The target is a bacterial thioredoxin: MLDNGNFDQEILEKKNVALITFTADWCRPCLLQKPVIKNLAERYANRAVIESIDVDSHEELANRYGARTLPTTVLFAQGEIIETLAGYQSEEFLISYLDMILAEVAKAAQDS

The starting antibody Fv, with heavy (H:) and light (L:) chains each numbered sequentially: VH: EVQLQESGTELVKPGASVKISCKASGYLFRLSPQHWVKQRPEQGLEWIGYIRPFNGRIKYNEKFKVKATLTADQSSSTAYMQLNSLTSEDSAVYFCKRDLFGKSKKDYWGQGTTLTVSS VL: DIELTQSPSSLSASLGGKVTITCKASQDVAYWFGWYQHKPGKGPRLLIHYVKELQPGIPSRFRGSGSGRDYSFSISNLEGGDIATYYCLQWLTGETFGGGTKLEIK

Structure prediction before any mutation:
Amino acid sequence: MLDNGNFDQEILEKKNVALITFTADWCRPCLLQKPVIKNLAERYANRAVIESIDVDSHEELANRYGARTLPTTVLFAQGEIIETLAGYQSEEFLISYLDMILAEVAKAAQDS
Amino acid sequence: EVQLQESGTELVKPGASVKISCKASGYLFRLSPQHWVKQRPEQGLEWIGYIRPFNGRIKYNEKFKVKATLTADQSSSTAYMQLNSLTSEDSAVYFCKRDLFGKSKKDYWGQGTTLTVSS
Amino acid sequence: DIELTQSPSSLSASLGGKVTITCKASQDVAYWFGWYQHKPGKGPRLLIHYVKELQPGIPSRFRGSGSGRDYSFSISNLEGGDIATYYCLQWLTGETFGGGTKLEIK
């Protein structure tokens, strides 16, 4: 469970593959994104960090990652941002992107 | 570690094309945008564009959209920039660089490729 | 595309002094903003990431600040090694460099 106190450790320092979606309760497109994020969290359990962050209670993180259009989805790997995606994203697209990131991270680990 | 090795200095005639290479190692090349920057003393640093190697997605600075063509070869971890219809205005040092992101803050640039366009 | 308007285009200052450079973006760039140093004969060097985060090895006399569209960069206790051209940079969408500020000492 990510918050202001552990985000840097869990995402940037531990270098987890992550999909982080910035949302708000007043954001109607975020309602469509929520079940997608839930399904991804189940699918990628133990393989990637998949979480939503409420912008109204996490202003510093939202500002840091430019979450002005909601929802905004940020993909991380190796302590780095891989992609920032504005607006609703389909489950199929996010699965494809996450699988590519995981494959590339696995290849890098084999070479080291 | 992270390395970006560019092709050597080029001397070319006006109207020709040139293709500059940038071989990358030590990071997630396929997933990281590869950027190109033009440097001239009077115009400073100008961003040309990036390419994301794994899917070929490209974004150009509008000033360079016709002038430059970005490609990447994932198997050799090499990014390329072709410059077309060369004029003296294209004489510059060209850098490739890794994308800026996160708190993982290392900034990596190639050594630069000097292009001279003269008749 | 996002434009960055950097001021001034050149500065002259004394050793031990302080300078301030400003940069205005055509739209809000949030934390996707930083500052580069470029010395003749060397490649550009990132000094400040995420508006105010110093890169490793950069002394605290370099400072960045700002938000939204308005950003500032200062160098205190100027040294001869600070002679360079300084650029603001955004990377919210693509990358855009400011026009640069040439700093001369004395």
């Amino acid at each position: 469970m990510l918050d202001n106190g552990n985000f840097d450790q869990e995402i940037l320092e531990k270098k987890n593959v992550a999909l982080i979606t910035f949302t708000a309760d007043w954001c109607r497109p975020c309602l469509l994104q929520k079940p997608v994020i839930k399904n991804l969290a189940e699918r990628y359990a133990n393989r990637a960090v998949i979480e939503s962050i409420d912008v109204d209670s996490h202003e510093e993180l939202a500002n840091r990652y430019g979450a002005r259009t909601l929802p905004t989805t940020v993909l991380f790997a190796q302590g780095e941002i891989i992609e920032t995606l504005a607006g609703y994203q389909s489950e199929e697209f996010l699965i494809s992107y996450l699988d590519m990131i995981l494959a590339e991270v696995a290849k890098a680990a084999q070479d080291s | 570690e992270v390395q970006l090795q560019e092709s050597g200095t080029e001397l070319v005639k006006p109207g020709a094309s040139v293709k500059i290479s940038c071989k990358a190692s030590g990071y997630l090349f396929r997933l990281s945008p590869q950027h190109w920057v033009k440097q001239r003393p009077e115009q400073g640093l100008e961003w040309i564009g990036y390419i994301r190697p794994f899917n070929g997605r490209i974004k150009y600075n509008e000033k360079f959209k016709v002038k430059a063509t970005l490609t990447a070869d994932q198997s050799s971890s090499t990014a390329y920039m072709q410059l077309n219809s060369l004029t003296s205005e294209d004489s510059a040092v060209y850098f490739c660089k890794r994308d800026l992101f996160g708190k993982s803050k290392k900034d990596y640039w190639g050594q630069g490729t000097t292009l001279t366009v003269s008749s | 595309d996002i434009e960055l308007t950097q001021s001034p285009s050149s500065l002259s200052a004394s050793l031990g002094g302080k300078v301030t450079i400003t940069c205005k973006a055509s739209q809000d760039v949030a934390y996707w903003f930083g500052w580069y140093q470029h010395k003749p004969g060397k490649g550009p060097r990132l000094l400040i990431h995420y508006v105010k985060e110093l890169q490793p090895g950069i002394p605290s006399r370099f400072r960045g600040s700002g938000s939204g569209r308005d950003y500032s960069f200062s160098i205190s206790n100027l040294e001869g090694g600070d002679i360079a051209t300084y650029y603001c940079l955004q990377w919210l969408t693509g990358e855009t460099f400011g026009g640069g500020t040439k700093l001369e000492i004395k």

All structures and binding effects here come from computation, not laboratory measurement.

Step 1, H:F54I/L:W32E, is predicted to improve binding. In CDR-H2, H:F54 lies against the target's helical Y97 and M100, while isoleucine keeps M100 and trades Y97 for E104. In CDR-L1, L:W32 packs on I81, but glutamate only grazes G66, and the L:D28 salt bridge to R68 disappears. These contacts don't explain the gain, and neither mutation is isolated. The pair becomes the baseline.

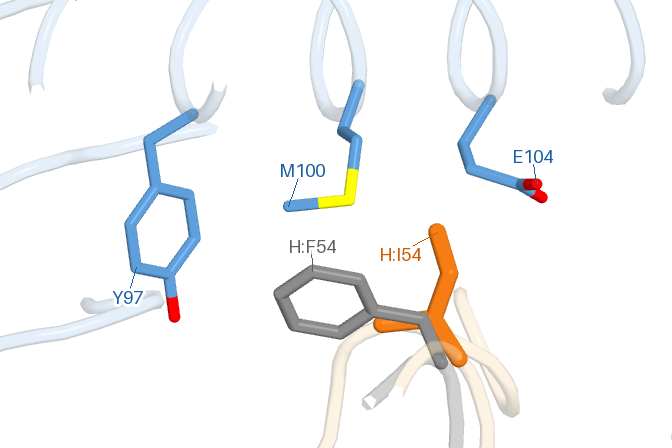
H:F54I beside Y97, M100 and E104, with the old side chain gray, the new one orange and target residues blue. Throughout, dashed lines are the polar contacts of just the one model drawn; the description keeps to bonds found in a majority of the models.

Step 2, H:R30G/L:Y31K, is expected to hurt badly. In the baseline, H:R30 of CDR-H1 packs and forms a salt bridge with E104, and L:Y31 rests on R68. The variant has no reliable binding pose. Glycine may loosen the loop, or lysine may be repelled by R68. Both are dropped.

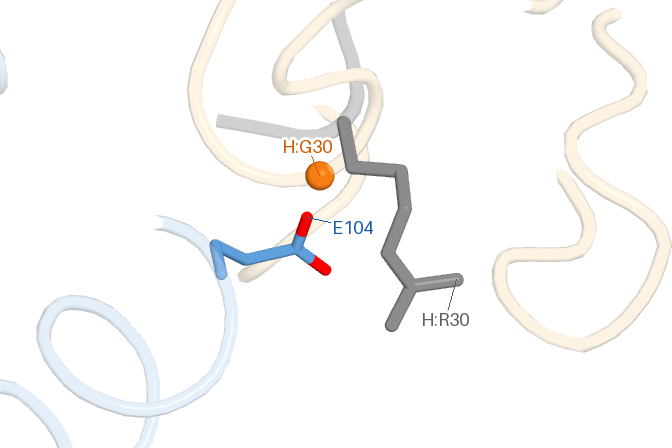
H:R30G near target E104.

In step 3, L:L92Y, the predicted effect is negative. The CDR-L3 leucine has no steady contact, and tyrosine merely brushes R68 while H:I54 loses E104. In this setting the ring seems to add too little to offset that shift, so leucine stays.

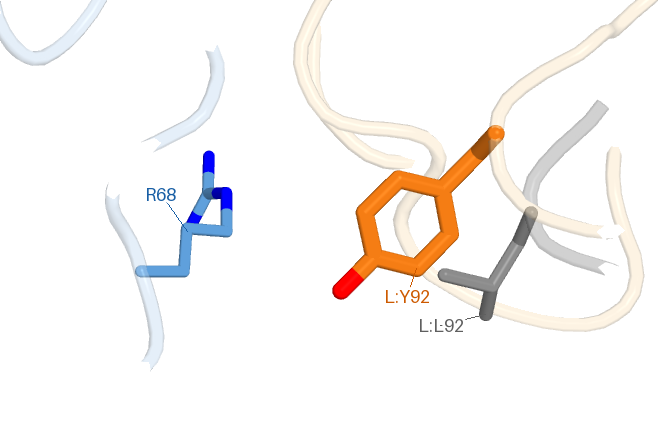
L:L92Y near target R68.

Step 4, H:K103E, is computed to be unfavorable. This CDR-H3 lysine packs on target L12 close to R64, so reversing its charge looks sensible, yet no convincing pose emerges. Glutamate may pack less well or be repelled by the target's acidic residues. The baseline stands.

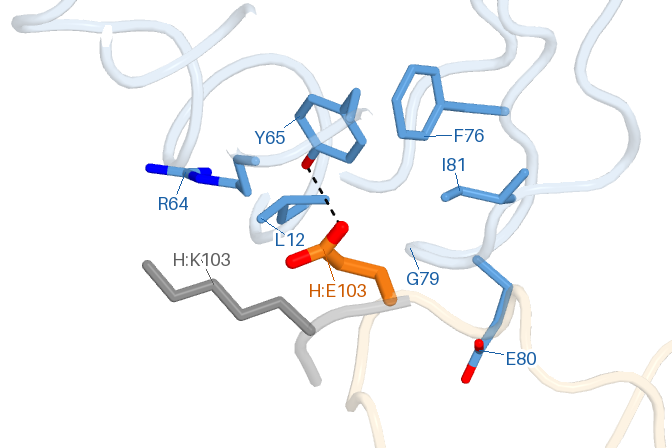
H:K103E with target L12, R64 and E80 among the surrounding residues.

Step 5, H:L28P/H:L31I, is predicted to impair binding severely. In CDR-H1, H:L28 touches Q78, and H:L31 sits on a patch formed by strand residue I82 and helix residues I101 and E104. The mutant cannot be placed with confidence. Proline's rigid backbone or isoleucine's branching could each spoil the fit, and both leucines remain.

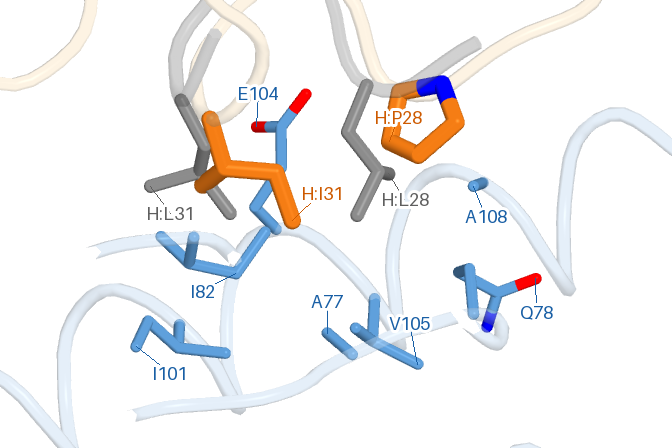
H:L28P/H:L31I facing target Q78, I82, I101 and E104.

Step 6, H:L28T, is expected to help. Where leucine only packs against the loop residue Q78, threonine forms a hydrogen bond, plausibly a better match for a polar amide. The pose also shifts: H:R52 gains packing on E83, H:I54 swaps E104 for Y97, and H:R30 moves away from the like-charged K107. The gain may be shared among these changes, and threonine joins the baseline.

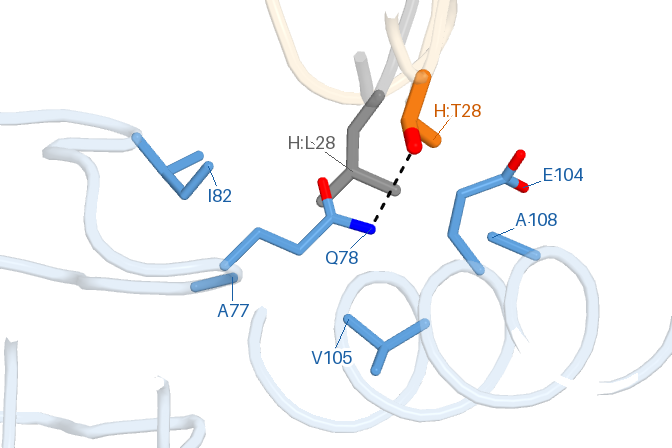
H:L28T beside target Q78 and its neighbors.

For step 7, H:R52L, the predicted effect is strongly negative. This CDR-H2 arginine hydrogen-bonds to the I82 backbone and both packs and forms a salt bridge with E83. Leucine can make neither polar interaction and ends up on M100 in a different pose. Arginine probably fixes the antibody's position along this strand, and it is kept.

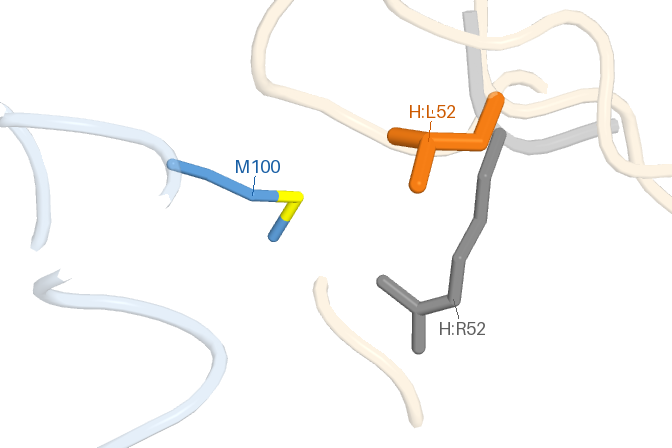
H:R52L near target M100, with the old binder laid onto the new pose.

Step 8, H:L31V/H:L100H, is computed to be highly unfavorable. H:L31 covers I82, I101 and E104, and H:L100 of CDR-H3 leans on E80; with both replaced, the pose is uncertain. Valine may be too short for the patch, though histidine could equally be responsible. Neither is retained.

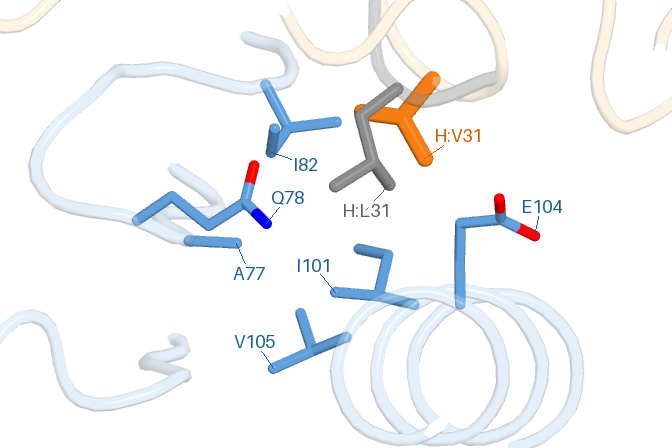
H:L31V near target I82, I101 and E104, with the variant laid onto the earlier design's pose.

Step 9, H:R30Y/H:L31M, is also expected to hurt badly. It replaces the arginine paired with E104 and the leucine on the adjacent patch, leaving no dependable pose. Tyrosine may crowd the helix, or flexible methionine may fill the patch less well. The baseline is unchanged.

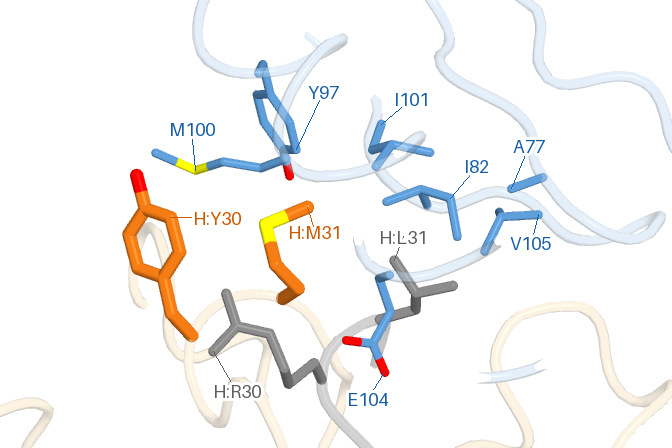
H:R30Y/H:L31M facing target I82, I101 and E104.

Step 10, H:I54F/L:A30D, is predicted to impair binding sharply. H:I54 now packs on Y97, M100 and I101, and L:A30 on R68. Although aspartate might seem to suit R68, the variant finds no trustworthy pose. The starting design accommodates phenylalanine, so the trouble may be the aspartate or the ring's fit in the shifted interface. Both are discarded.

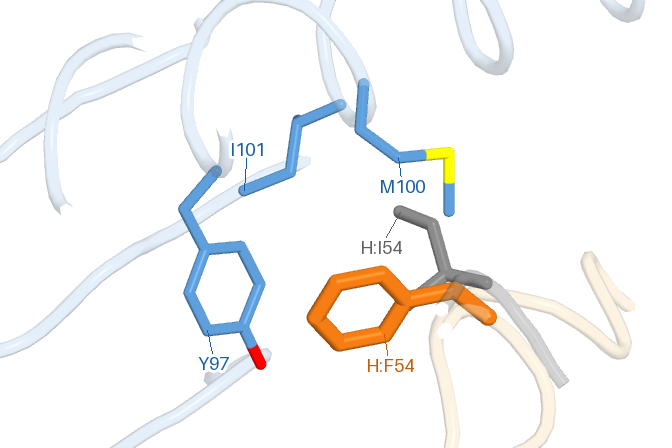
H:I54F against target Y97, M100 and I101.

In step 11, H:F101R/L:L92Y, the predicted effect is positive. H:F101 in CDR-H3 hardly reaches I81, whereas arginine lies along both I81 and T84, its long chain apparently suiting this strand. L:Y92 now packs on R68, where leucine had no steady contact. H:R30 does move back near K107. Since tyrosine alone was unfavorable on an earlier baseline, it may depend on the arginine or on H:T28, or simply be carried along. Both mutations enter the baseline.

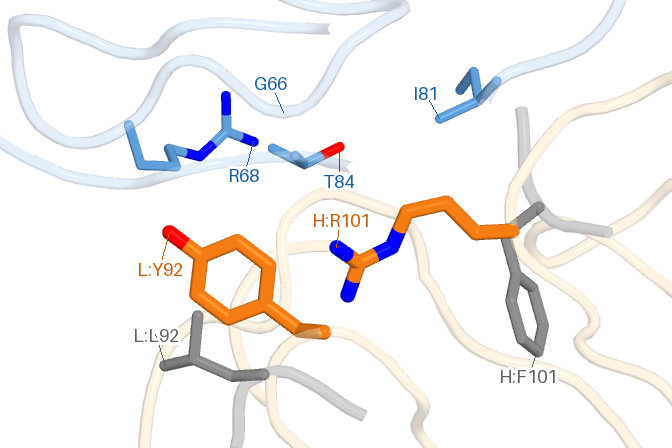
H:F101R/L:L92Y with target G66, R68, I81 and T84.

Step 12, H:R52Y/H:I54V, is computed to be very unfavorable, with no well-defined pose. Tyrosine cannot reproduce the H:R52 salt bridge to E83, and valine offers less surface to Y97, M100 and I101. Losing arginine is a likely cause given step 7, but valine may contribute. The baseline holds.

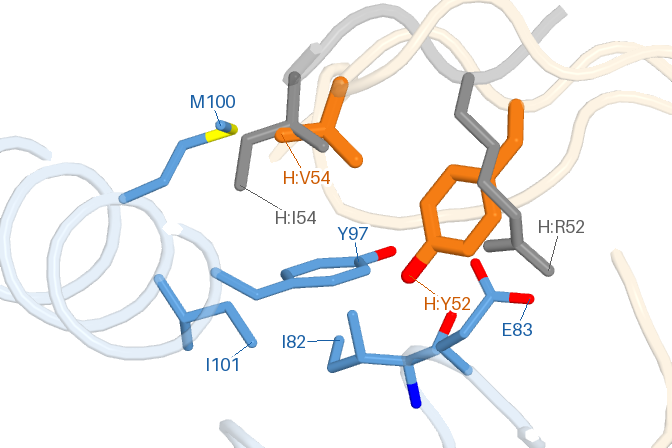
H:R52Y/H:I54V facing target I82, E83, Y97, M100 and I101.

Step 13, H:R30A, is predicted to improve binding. Alanine gives up the E104 salt bridge but still packs on that residue, and the like-charge encounter with K107 disappears. H:I54 also regains E104. The bridge was apparently worth less than removing repulsion and bulk, so its loss alone is unlikely to explain steps 2 and 9. Alanine is carried forward.

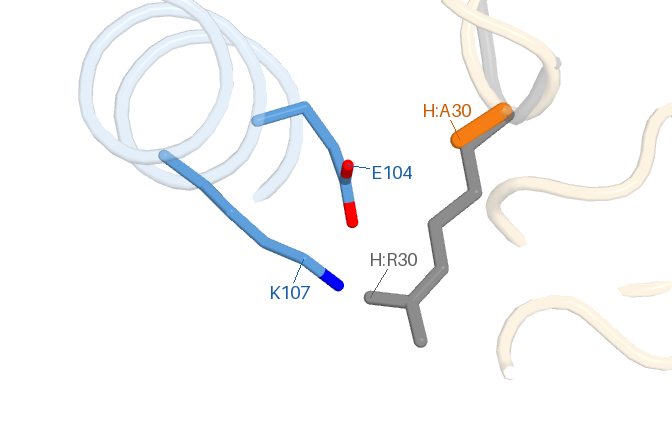
H:R30A beside target E104 and K107.

Step 14, H:R52L/H:G102S, is expected to hurt. This time leucine stays on I82 and E83, but without arginine's hydrogen bond and salt bridge. Serine in CDR-H3 packs on E80, where glycine just grazed I81. H:N55 trades M100 packing for a hydrogen bond to Y97, which H:I54 leaves, while H:R57 gains packing on E83 and L:Y92 on G66. These additions seem not to replace the arginine, and neither mutation is kept.

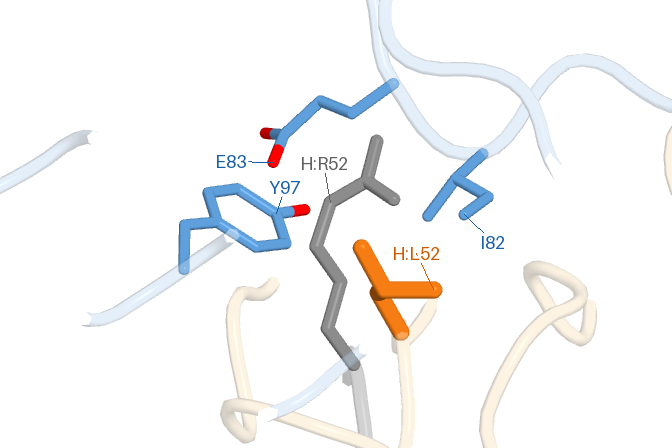
H:R52L with target I82, E83 and Y97.

For step 15, H:I54L, the predicted effect is negative. Leucine retains Y97, M100 and E104 but misses I101, suggesting that isoleucine's branching fits this helix better. The light chain also rearranges: L:Y92 loses R68, L:Y31 picks it up, and L:A30 gains G66. Isoleucine stays.

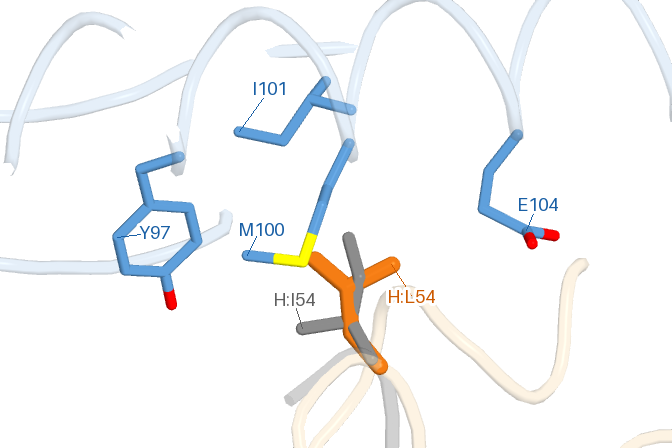
H:I54L against target Y97, M100, I101 and E104.

The best design is the step 13 baseline, H:L28T/H:R30A/H:F54I/H:F101R/L:W32E/L:L92Y. It has a confidently modelled interface and is predicted to bind far better than the start.

Its sequence: VH: EVQLQESGTELVKPGASVKISCKASGYTFALSPQHWVKQRPEQGLEWIGYIRPINGRIKYNEKFKVKATLTADQSSSTAYMQLNSLTSEDSAVYFCKRDLRGKSKKDYWGQGTTLTVSS VL: DIELTQSPSSLSASLGGKVTITCKASQDVAYEFGWYQHKPGKGPRLLIHYVKELQPGIPSRFRGSGSGRDYSFSISNLEGGDIATYYCLQWYTGETFGGGTKLEIK

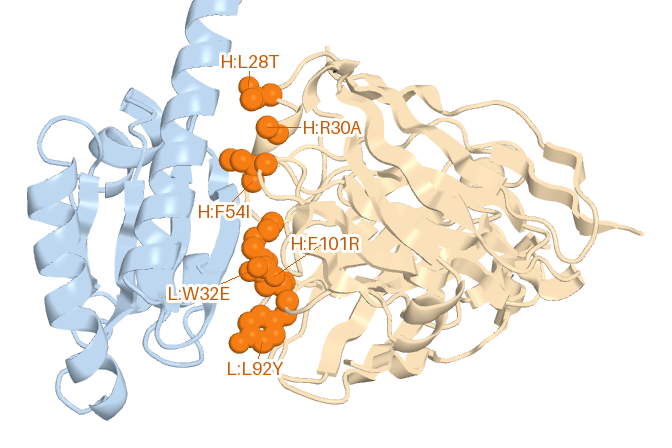
The final complex, with the target pale blue, the binder pale orange and side chains that differ from the start shown as orange spheres.

The predictions favor a binder that combines polar anchors on the target's E80–T84 strand with close packing on the Y97–E104 helix. The best-supported anchor is arginine at H:52, which engages the I82 backbone and E83. H:R57 and H:R98 add salt bridges to E83 and E80, though neither was varied. On the helix, the preference is for isoleucine at H:54, leucine at H:31 and a small, neutral alanine at H:30, with threonine at H:28 hydrogen-bonding to nearby Q78. Arginine at H:101 covers I81 and T84, and L:D28, L:A30 and L:Y92 gather around R68, although their individual benefits are unproven.

The predictions argue against replacing H:R52, putting leucine at H:54 or glutamate at H:103, and holding a positive charge near K107 just to keep a salt bridge. Replacing H:L31 also looks risky, though every such variant carried a second mutation.